# Notes on a Minibinder for a 4-fold Beta Flower Domain Protein

The target is a 4-fold beta flower domain-containing protein from Pseudomonadota.

Target sequence: MTPIFDRNCTHVGWYHEERAYVFDTRMQFIAFVHGRGLFSLRAKHLGFFIAGIFRDREAGAVAFTPGHLVGPTPSVPPVPPTPAVPPTLNTPSAPPTPPAPQAPSGAWSRISWGALLIS

Starting binder, the first current lead: QSWRPTRRQLRNMIRFLEAEYRELARALRRARRRGDRELAREILSVMGDIRELIRELREALEDGKPLDVRDFLRRLSNVMQRAFRIMQ

A model of the two together, with the target as the first chain:
């Protein structure tokens, strides 16, 4: 697992890279990633996970993981990669394919990590 | 490449790494009780690398020294992966 930090470098959760699972700081399973999409446990599209950065639906940065981006630079967000079309899940309960992300913003989102997870 | 984090960002990262250091110290005591010398050596190595990261964060906090963000994150990622393997 790798830690998830918000814009203030507060530890807000854990990401399981092999399973693409998102946990809170109490190790509760709270969200998952499929392709580039971030989804609630009810398969609602919440945003994106691109190059180690959790983003809202407008591709604004919300949280990061170490080792996948230029840095935890809250005032200078990393230059985003070219967006890719998310792959379709292979399960009967797979979430719908989200819209292609906008070009990822070079700025932090206005919403918090907690707001992203319930959006 | 230089990161000029806020004091809150630096304190939060230090607190996180201090918590990881304490978890590894507990793991080290368990490895020593079992006589697992190779694991104990690995834990000590990871704990030493964490102390170096904390020192750099404290220098940034206290002295305003900029951090090389790419190098810091690369070393942080390496440390966290090794710590995770130890804690399994």
């Amino acid at each position: 697992m790798t830690p998830i930090f918000d814009r203030n470098c507060t530890h807000v959760g854990w990401y399981h890279e092999e399973r693409a699972y998102v946990f809170d700081t109490r190790m509760q399973f709270i969200a998952f990633v499929h392709g580039r999409g971030l989804f609630s446990l009810r398969a609602k599209h919440l945003g994106f996970f691109i190059a180690g950065i959790f983003r809202d639906r407008e591709a604004g940065a919300v949280a990061f993981t170490p080792g996948h981006l230029v840095g935890p630079t809250p005032s200078v967000p990393p230059v985003p990669p070219t967006p890719a079309v998310p792959p379709t899940l292979n399960t009967p309960s797979a979430p719908p394919t989200p819209p292609a992300p906008q070009a990822p913003s070079g700025a932090w989102s206005r919403i918090s990590w907690g707001a992203l997870l319930i959006s | 490449q230089s990161w000029r984090p806020t004091r809150r960002q630096l304190r939060n990262m230090i607190r996180f790494l201090e918590a990881e250091y304490r978890e590894l110290a507990r793991a080290l005591r368990r490895a020593r009780r079992r006589g697992d010398r190779e694991l104990a050596r690995e834990i000590l190595s990871v704990m030493g690398d964490i102390r170096e990261l904390i020192r750099e964060l404290r220098e940034a906090l206290e002295d305003g020294k900029p951090l090389d963000v790419r190098d810091f994150l690369r070393r942080l990622s390496n440390v966290m992966q090794r710590a995770f393997r130890i804690m399994q």

Every complex and every binding outcome below is computed from models of target and binder; none is measured.

## R8H, Q9N, N12M, M13I

Should R8H, Q9N, N12M and M13I be made together, recognition of the target is predicted to deteriorate greatly. All four sit on helix 1. In the current lead, R8 packs against the target's N8, Q9 hydrogen-bonds to the backbone of target R7, N12 hydrogen-bonds to target T10 and the backbone of target N8, and M13 lies against target F5 and C9. The mutant has no reliable modelled pose, so no new contacts can be read. One likely factor is N12M, since methionine cannot replace asparagine's hydrogen bonds. The starting binder stays the current lead.

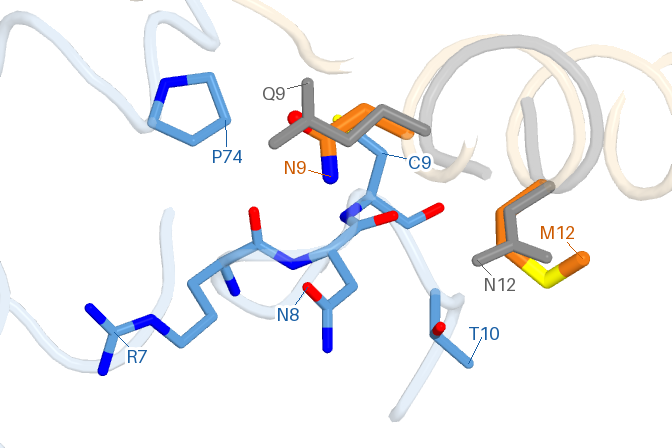
Close-up of Q9N and N12M near target R7, N8, C9 and T10, with the old side chains gray, the new ones orange and the target's residues blue. The close-ups each come from a single predicted structure, whose polar contacts are dashed; the discussion ignores those that don't recur across predictions.

## W3G, L73M, S77A, F84W

Following W3G, L73M, S77A and F84W, the target is predicted to be bound better than by the current lead. W3, in the N-terminal loop, touches target C9, P72, T73 and P74; G3 loses all of that. On helix 3, L73 meets only target P66, while M73 also reaches F64 and L69. A77 keeps S77's contact with P66 and adds V70, and W84 stays on M1 as F84 did. The pose shifts, and the binder's N12 gains target C9. Perhaps the extra nonpolar contact on helix 3 outweighs the lost tryptophan, but the four mutations are not separated. All four carry forward in the new current lead.

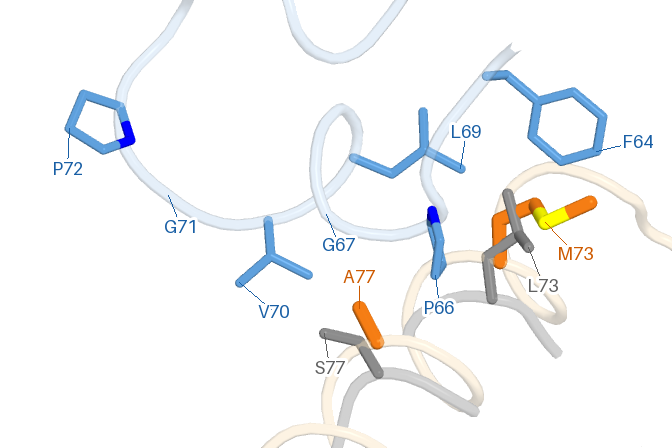
Close-up of L73M and S77A, with target F64, P66, L69 and V70 among the residues drawn.

## E20Q, E23L

E20Q and E23L leave the binder a stronger one, by prediction. Both positions are on helix 1. Residue 20 only grazes target W14, as glutamate and as glutamine alike, and residue 23 has no steady contact before or after. The pose shifts a little, but the listed contacts do not explain the gain. Both mutations join the current lead.

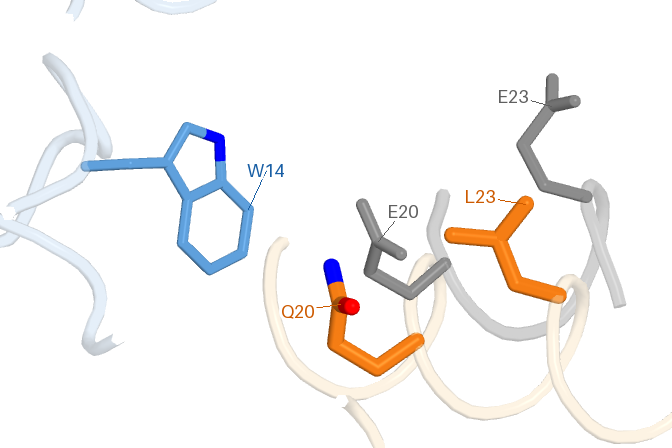
Close-up of E20Q and E23L, with target W14 drawn.

## R74L, L76Y, Q81D

Looked at R74L, L76Y and Q81D today. Predicted call: strongly reduces binding. All three are on helix 3. In the current lead, only L76 touches the target, packing on P66; R74 and Q81 make no steady contact. The mutant loses its dependable pose. Tyrosine is bulkier than leucine and carries a polar hydroxyl, so L76Y may fit poorly beside the proline, though the other two mutations could contribute. The current lead is unchanged.

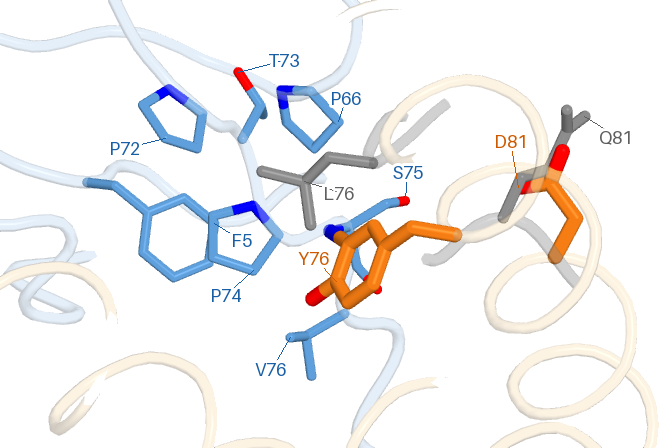
Close-up of L76Y and Q81D, with target F5, P66, P72 and P74 among the residues drawn.

## Q9N, F16Y, L76N, A77G

Regarding the target, the Q9N, F16Y, L76N, A77G mutant is predicted to be a much worse binder than the current lead. This one does have a readable pose, but a different one. N9 leaves target R7, N8 and C9 and hydrogen-bonds instead to target T73 and the backbones of L69 and G71. F16, on helix 1, sits among target P3, F5, H11 and W14; Y16 keeps only F5 and moves to P66, P78, V79 and P80. N76 hydrogen-bonds to the backbone of target P66, and G77 loses A77's packing on that proline. The new hydrogen bonds probably do not repay the lost nonpolar packing. None of these mutations is kept.

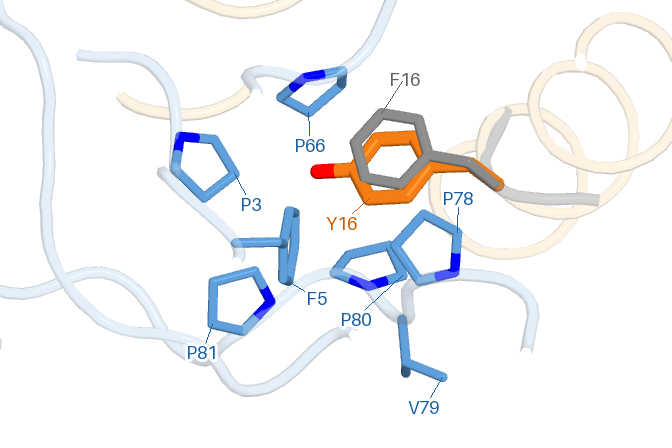
Close-up of F16Y, the old binder laid onto the new pose, with target P3, F5, P66, P78, V79 and P80 among the residues drawn.

## Q9Y, N12Y, A77W

Should Q9Y, N12Y and A77W be made, recognition of the target is expected to deteriorate greatly. Q9 and N12 are small polar residues that hydrogen-bond to the target's loop at R7, N8 and T10, and A77 rests on target P66. The mutant puts a large aromatic ring at each position, and no trustworthy pose remains. Crowding is a reasonable suspicion, given how much bulk is added at once. The current lead stands.

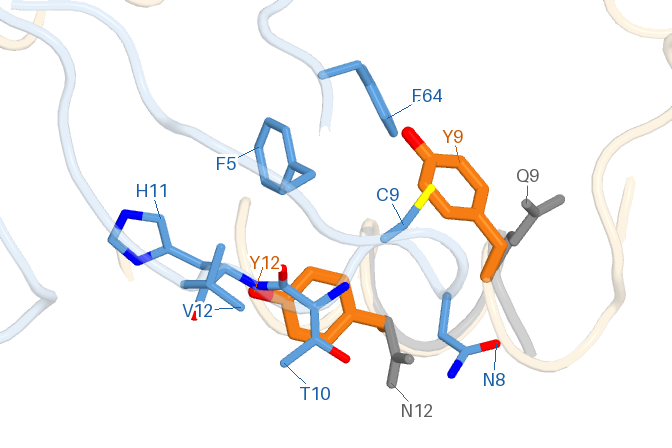
Close-up of Q9Y and N12Y, the mutant laid onto the earlier pose, with target N8, C9, T10 and H11 among the residues drawn.

## N12Q, F16Y, R74E, A77L

Following N12Q, F16Y, R74E and A77L, the target is predicted to be bound far worse than by the current lead. N12 hydrogen-bonds to target T10 and the N8 backbone, F16 packs among P3, F5, H11 and W14, A77 rests on P66, and R74 has no steady contact. The mutant's pose cannot be trusted. Y16 brings a polar hydroxyl into a largely nonpolar contact, which may hurt, but four mutations arrive together. None is carried forward.

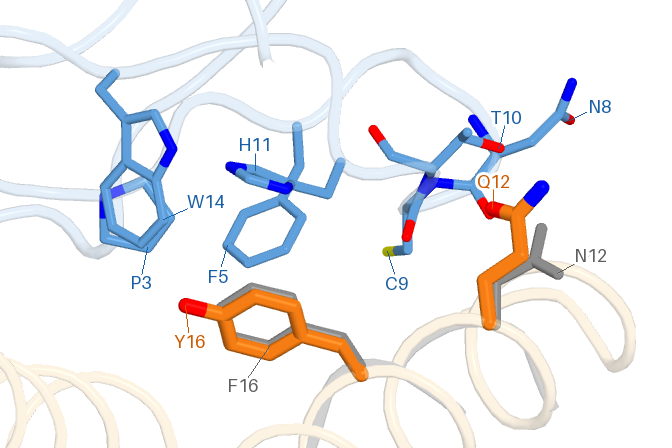
Close-up of N12Q and F16Y, the mutant laid onto the earlier pose, with target P3, F5, N8, T10 and W14 among the residues drawn.

## G3W, K65R, Q81K

G3W, K65R and Q81K leave the binder a stronger one, according to the model. G3 touches nothing steadily; W3 restores the starting residue and packs on target C9. Position 65, in a loop, and position 81, on helix 3, show no steady contact before or after. The pose shifts, and the binder's N12 now also packs on target T10. The large nonpolar tryptophan surface is the plainest candidate for the gain, though it is not tested alone. All three mutations enter the new current lead.

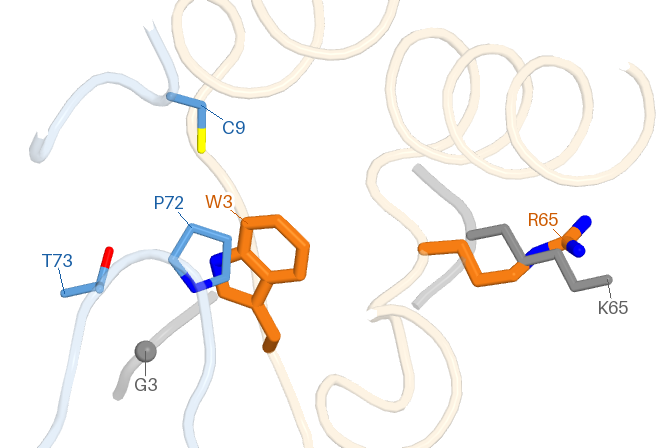
Close-up of G3W and K65R, the old binder laid onto the new pose, with target C9, P72 and T73 drawn.

## R8K, F16W, Q20R

Looked at R8K, F16W and Q20R today. Predicted call: strongly reduces binding. All are on helix 1. R8 packs on target N8, F16 sits among P3, F5, H11 and W14, and Q20 only brushes W14. The mutant has no dependable pose. R8K keeps the positive charge, whereas F16W enlarges a side chain already touching four target residues, so lack of room there is one possible cause. The current lead holds.

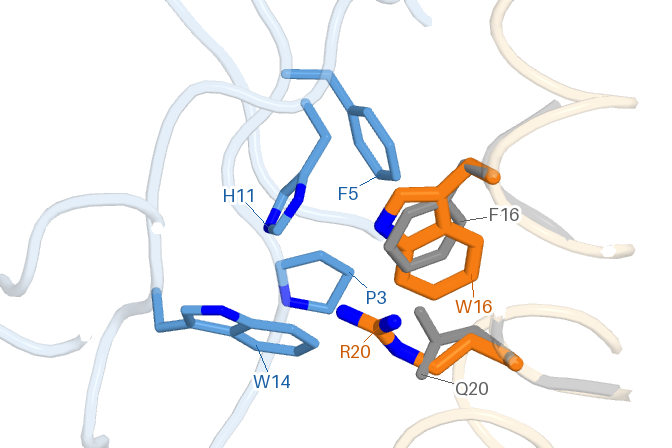
Close-up of F16W and Q20R, the mutant laid onto the earlier pose, with target P3, F5, H11 and W14 drawn.

## Q9F, R41E, M73L

Regarding the target, the Q9F, R41E, M73L mutant is predicted to be a much worse binder than the current lead. Q9 hydrogen-bonds to the backbone of target R7 and packs on N8 and C9. M73 touches target F64 and P66, while R41, on helix 2, has no steady contact. No reliable pose survives. Phenylalanine's side chain cannot hydrogen-bond as glutamine's does, a likely cost at position 9. The mutations are dropped.

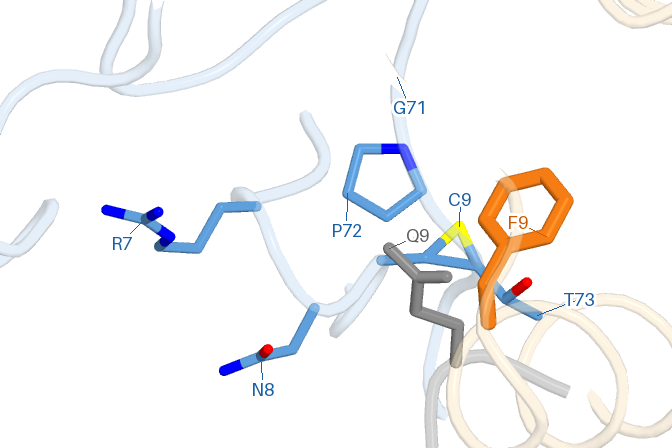
Close-up of Q9F, with target R7, N8, C9 and P72 among the residues drawn.

## Q9A, V69L, R74Q, L76K

Should Q9A, V69L, R74Q and L76K be made, recognition of the target is predicted to deteriorate greatly. Q9 again holds the R7 backbone, and L76 packs on target F5 and P66; V69 and R74 touch nothing steadily. The modelled pose becomes unreliable. Alanine gives up the hydrogen bond, and lysine puts a charge where leucine meets nonpolar residues; either could matter. The current lead remains.

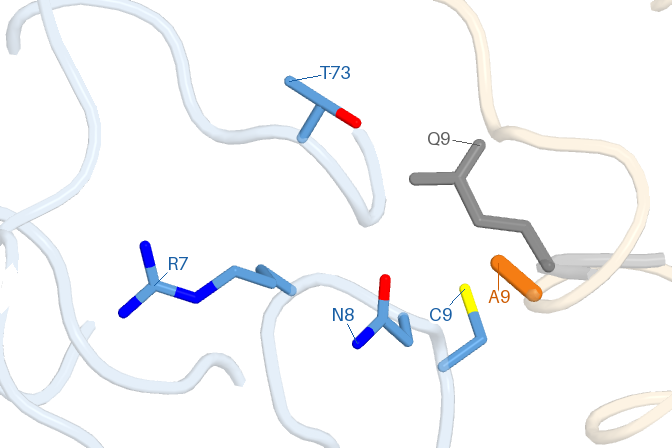
Close-up of Q9A, the mutant laid onto the earlier pose, with target R7, N8, C9 and T73 drawn.

## W3L, V69N, R74I, L76M

Following W3L, V69N, R74I and L76M, the target is predicted to be bound far worse than by the current lead. Here the pose is readable, though shifted. W3 packs on target C9, but L3 has no steady contact. M76 keeps P66 and loses F5, and N12 loses its packing on target T10. Positions 69 and 74 stay without steady contact. Thinner packing fits the decline, with no single mutation isolated. Nothing carries forward.

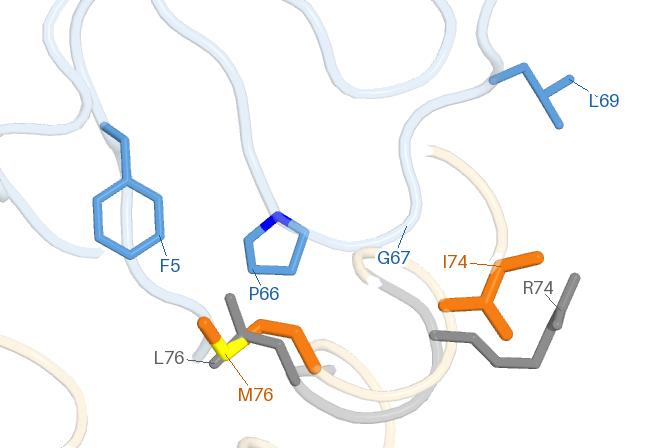
Close-up of R74I and L76M, with target F5, P66, G67 and L69 drawn.

## R8E, Q9E, L76F

R8E, Q9E and L76F leave the binder a much weaker one, by prediction. R8 packs on target N8, Q9 hydrogen-bonds to the R7 backbone, and L76 packs on F5 and P66. The mutant has no trustworthy pose. Two new negative charges sit side by side on helix 1, and target D6 is nearby, so repulsion is plausible. The current lead is unchanged.

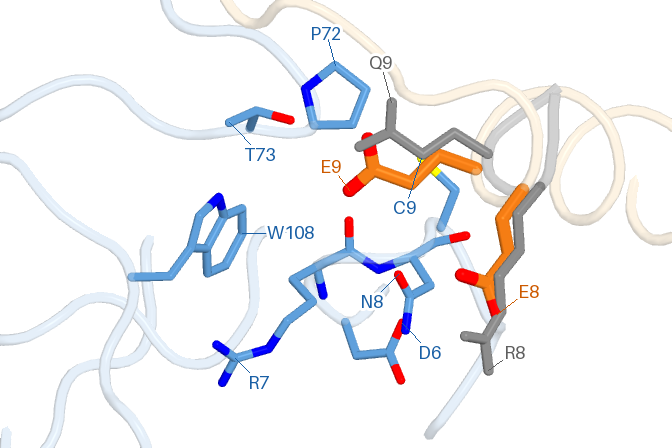
Close-up of R8E and Q9E, the mutant laid onto the earlier pose, with target D6, R7, N8 and C9 among the residues drawn.

## Q20K, R70K, L76I, A77D

Looked at Q20K, R70K, L76I and A77D today. Predicted call: strongly reduces binding. There are gains: K20 packs on target W14, D77 hydrogen-bonds to target T2, and the binder's K81 forms a salt bridge with target E17. There are also losses: K70 drops R70's hydrogen bond to the L69 backbone, I76 no longer reaches F5, and N12 loses its packing on T10. D77 also lies close to E17, and two negative charges should repel. The current lead stays.

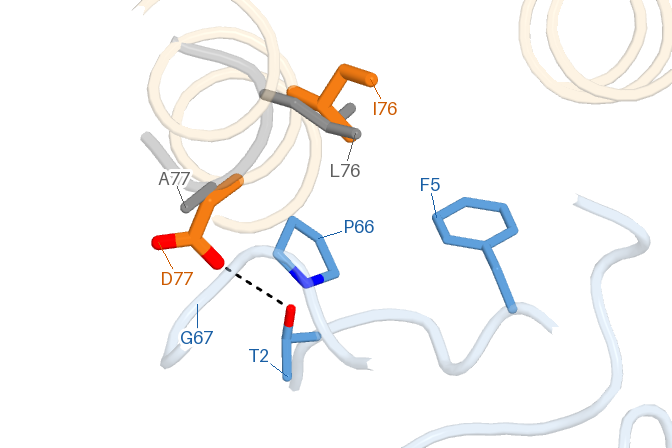
Close-up of L76I and A77D, with target T2, F5, P66 and G67 drawn.

## N12H, M13F

Regarding the target, the N12H, M13F mutant is predicted to be a much worse binder than the current lead. N12 hydrogen-bonds to target T10 and the N8 backbone, and M13 packs on F5 and C9. Both replacements are bulkier rings, and the pose is no longer reliable. Tight space along this face of helix 1 may be the reason. Neither mutation is kept.

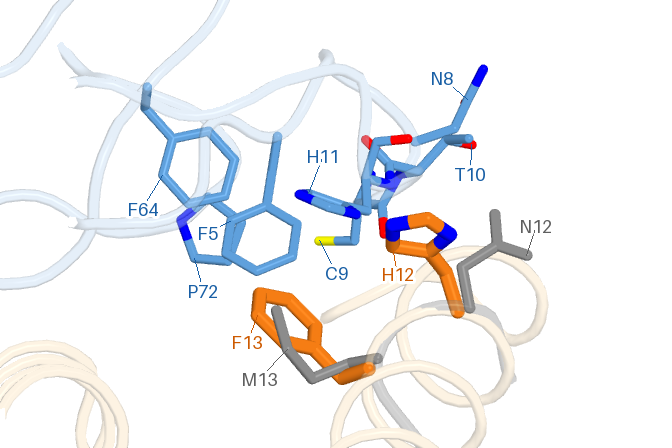
Close-up of N12H and M13F, the mutant laid onto the earlier pose, with target F5, N8, C9 and T10 among the residues drawn.

## Q1M, F16L

Should Q1M and F16L be made, recognition of the target is expected to deteriorate greatly. Q1, at the N-terminus, has no steady contact, while F16 packs on target P3, F5, H11 and W14. The mutant's pose cannot be trusted. Leucine is nonpolar but lacks the aromatic ring, which probably matters beside so many partners. The current lead remains.

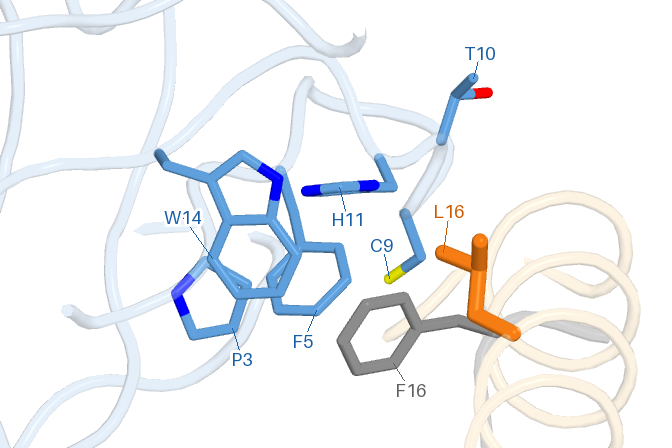
Close-up of F16L, the mutant laid onto the earlier pose, with target P3, F5, H11 and W14 among the residues drawn.

## Q1N, M73E, R74N, A77M

Following Q1N, M73E, R74N and A77M, the target is predicted to be bound far worse than by the current lead. M73 packs on target F64 and P66; E73 loses both, turning to G67 and L69 with hydrogen bonds to the backbones of H68 and L69. M77 still packs on P66, but the binder's L76 loses F5. Positions 1 and 74 stay without steady contact. Trading nonpolar packing for a charged side chain is a plausible cost. The current lead is retained.

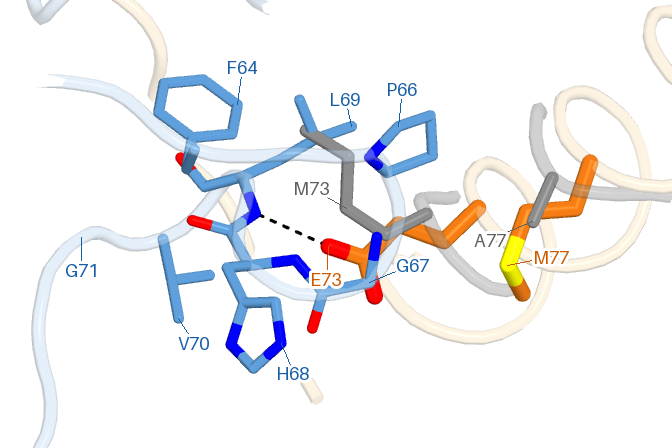
Close-up of M73E and A77M, with target F64, P66, G67, H68 and L69 among the residues drawn.

## The final design

The best design is the mutant that brought in G3W, K65R and Q81K, on top of the earlier L73M, S77A, F84W, E20Q and E23L. It is predicted to bind far better than the starting binder.

Final binder: QSWRPTRRQLRNMIRFLEAQYRLLARALRRARRRGDRELAREILSVMGDIRELIRELREALEDGRPLDVRDFMRRLANVMKRAWRIMQ

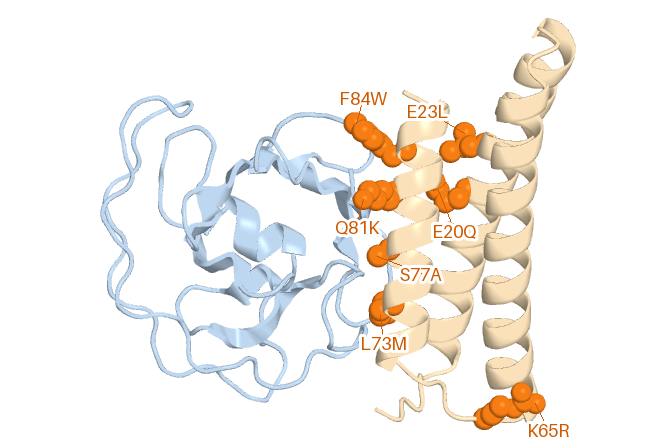
The whole final complex, target pale blue and binder pale orange, with side chains that differ from the start as orange spheres.

## What this target wants from a binder

The predictions favor two neighboring helix faces. On helix 1, keep Q9 and N12: their side chains hydrogen-bond to the target's R7 to T10 loop, and every replacement modelled at either position comes in a much weaker mutant. Keep F16 too. Tyrosine, tryptophan and leucine all appear in failing mutants, which suggests an aromatic ring of that size without a hydroxyl. R8 and M13 also look worth keeping, on thinner evidence.

On helix 3, the target's F5, F64 and P66 favor nonpolar side chains. L76 is in every stronger design, and both polar and nonpolar replacements accompany large losses. M73 and a small A77 belong to the best design; charge or extra bulk at 77 appears only in weaker mutants. R70 is worth keeping for its hydrogen bond to the L69 backbone, though its one replacement came with three others.

In the N-terminal loop, tryptophan at position 3 is favored, but cautiously: one improved mutant lacked it.

Avoid negative charge near the target's D6 and E17, and avoid trading nonpolar packing for new hydrogen bonds. Most mutations were modelled in groups, so these are preferences to test one at a time, not settled rules.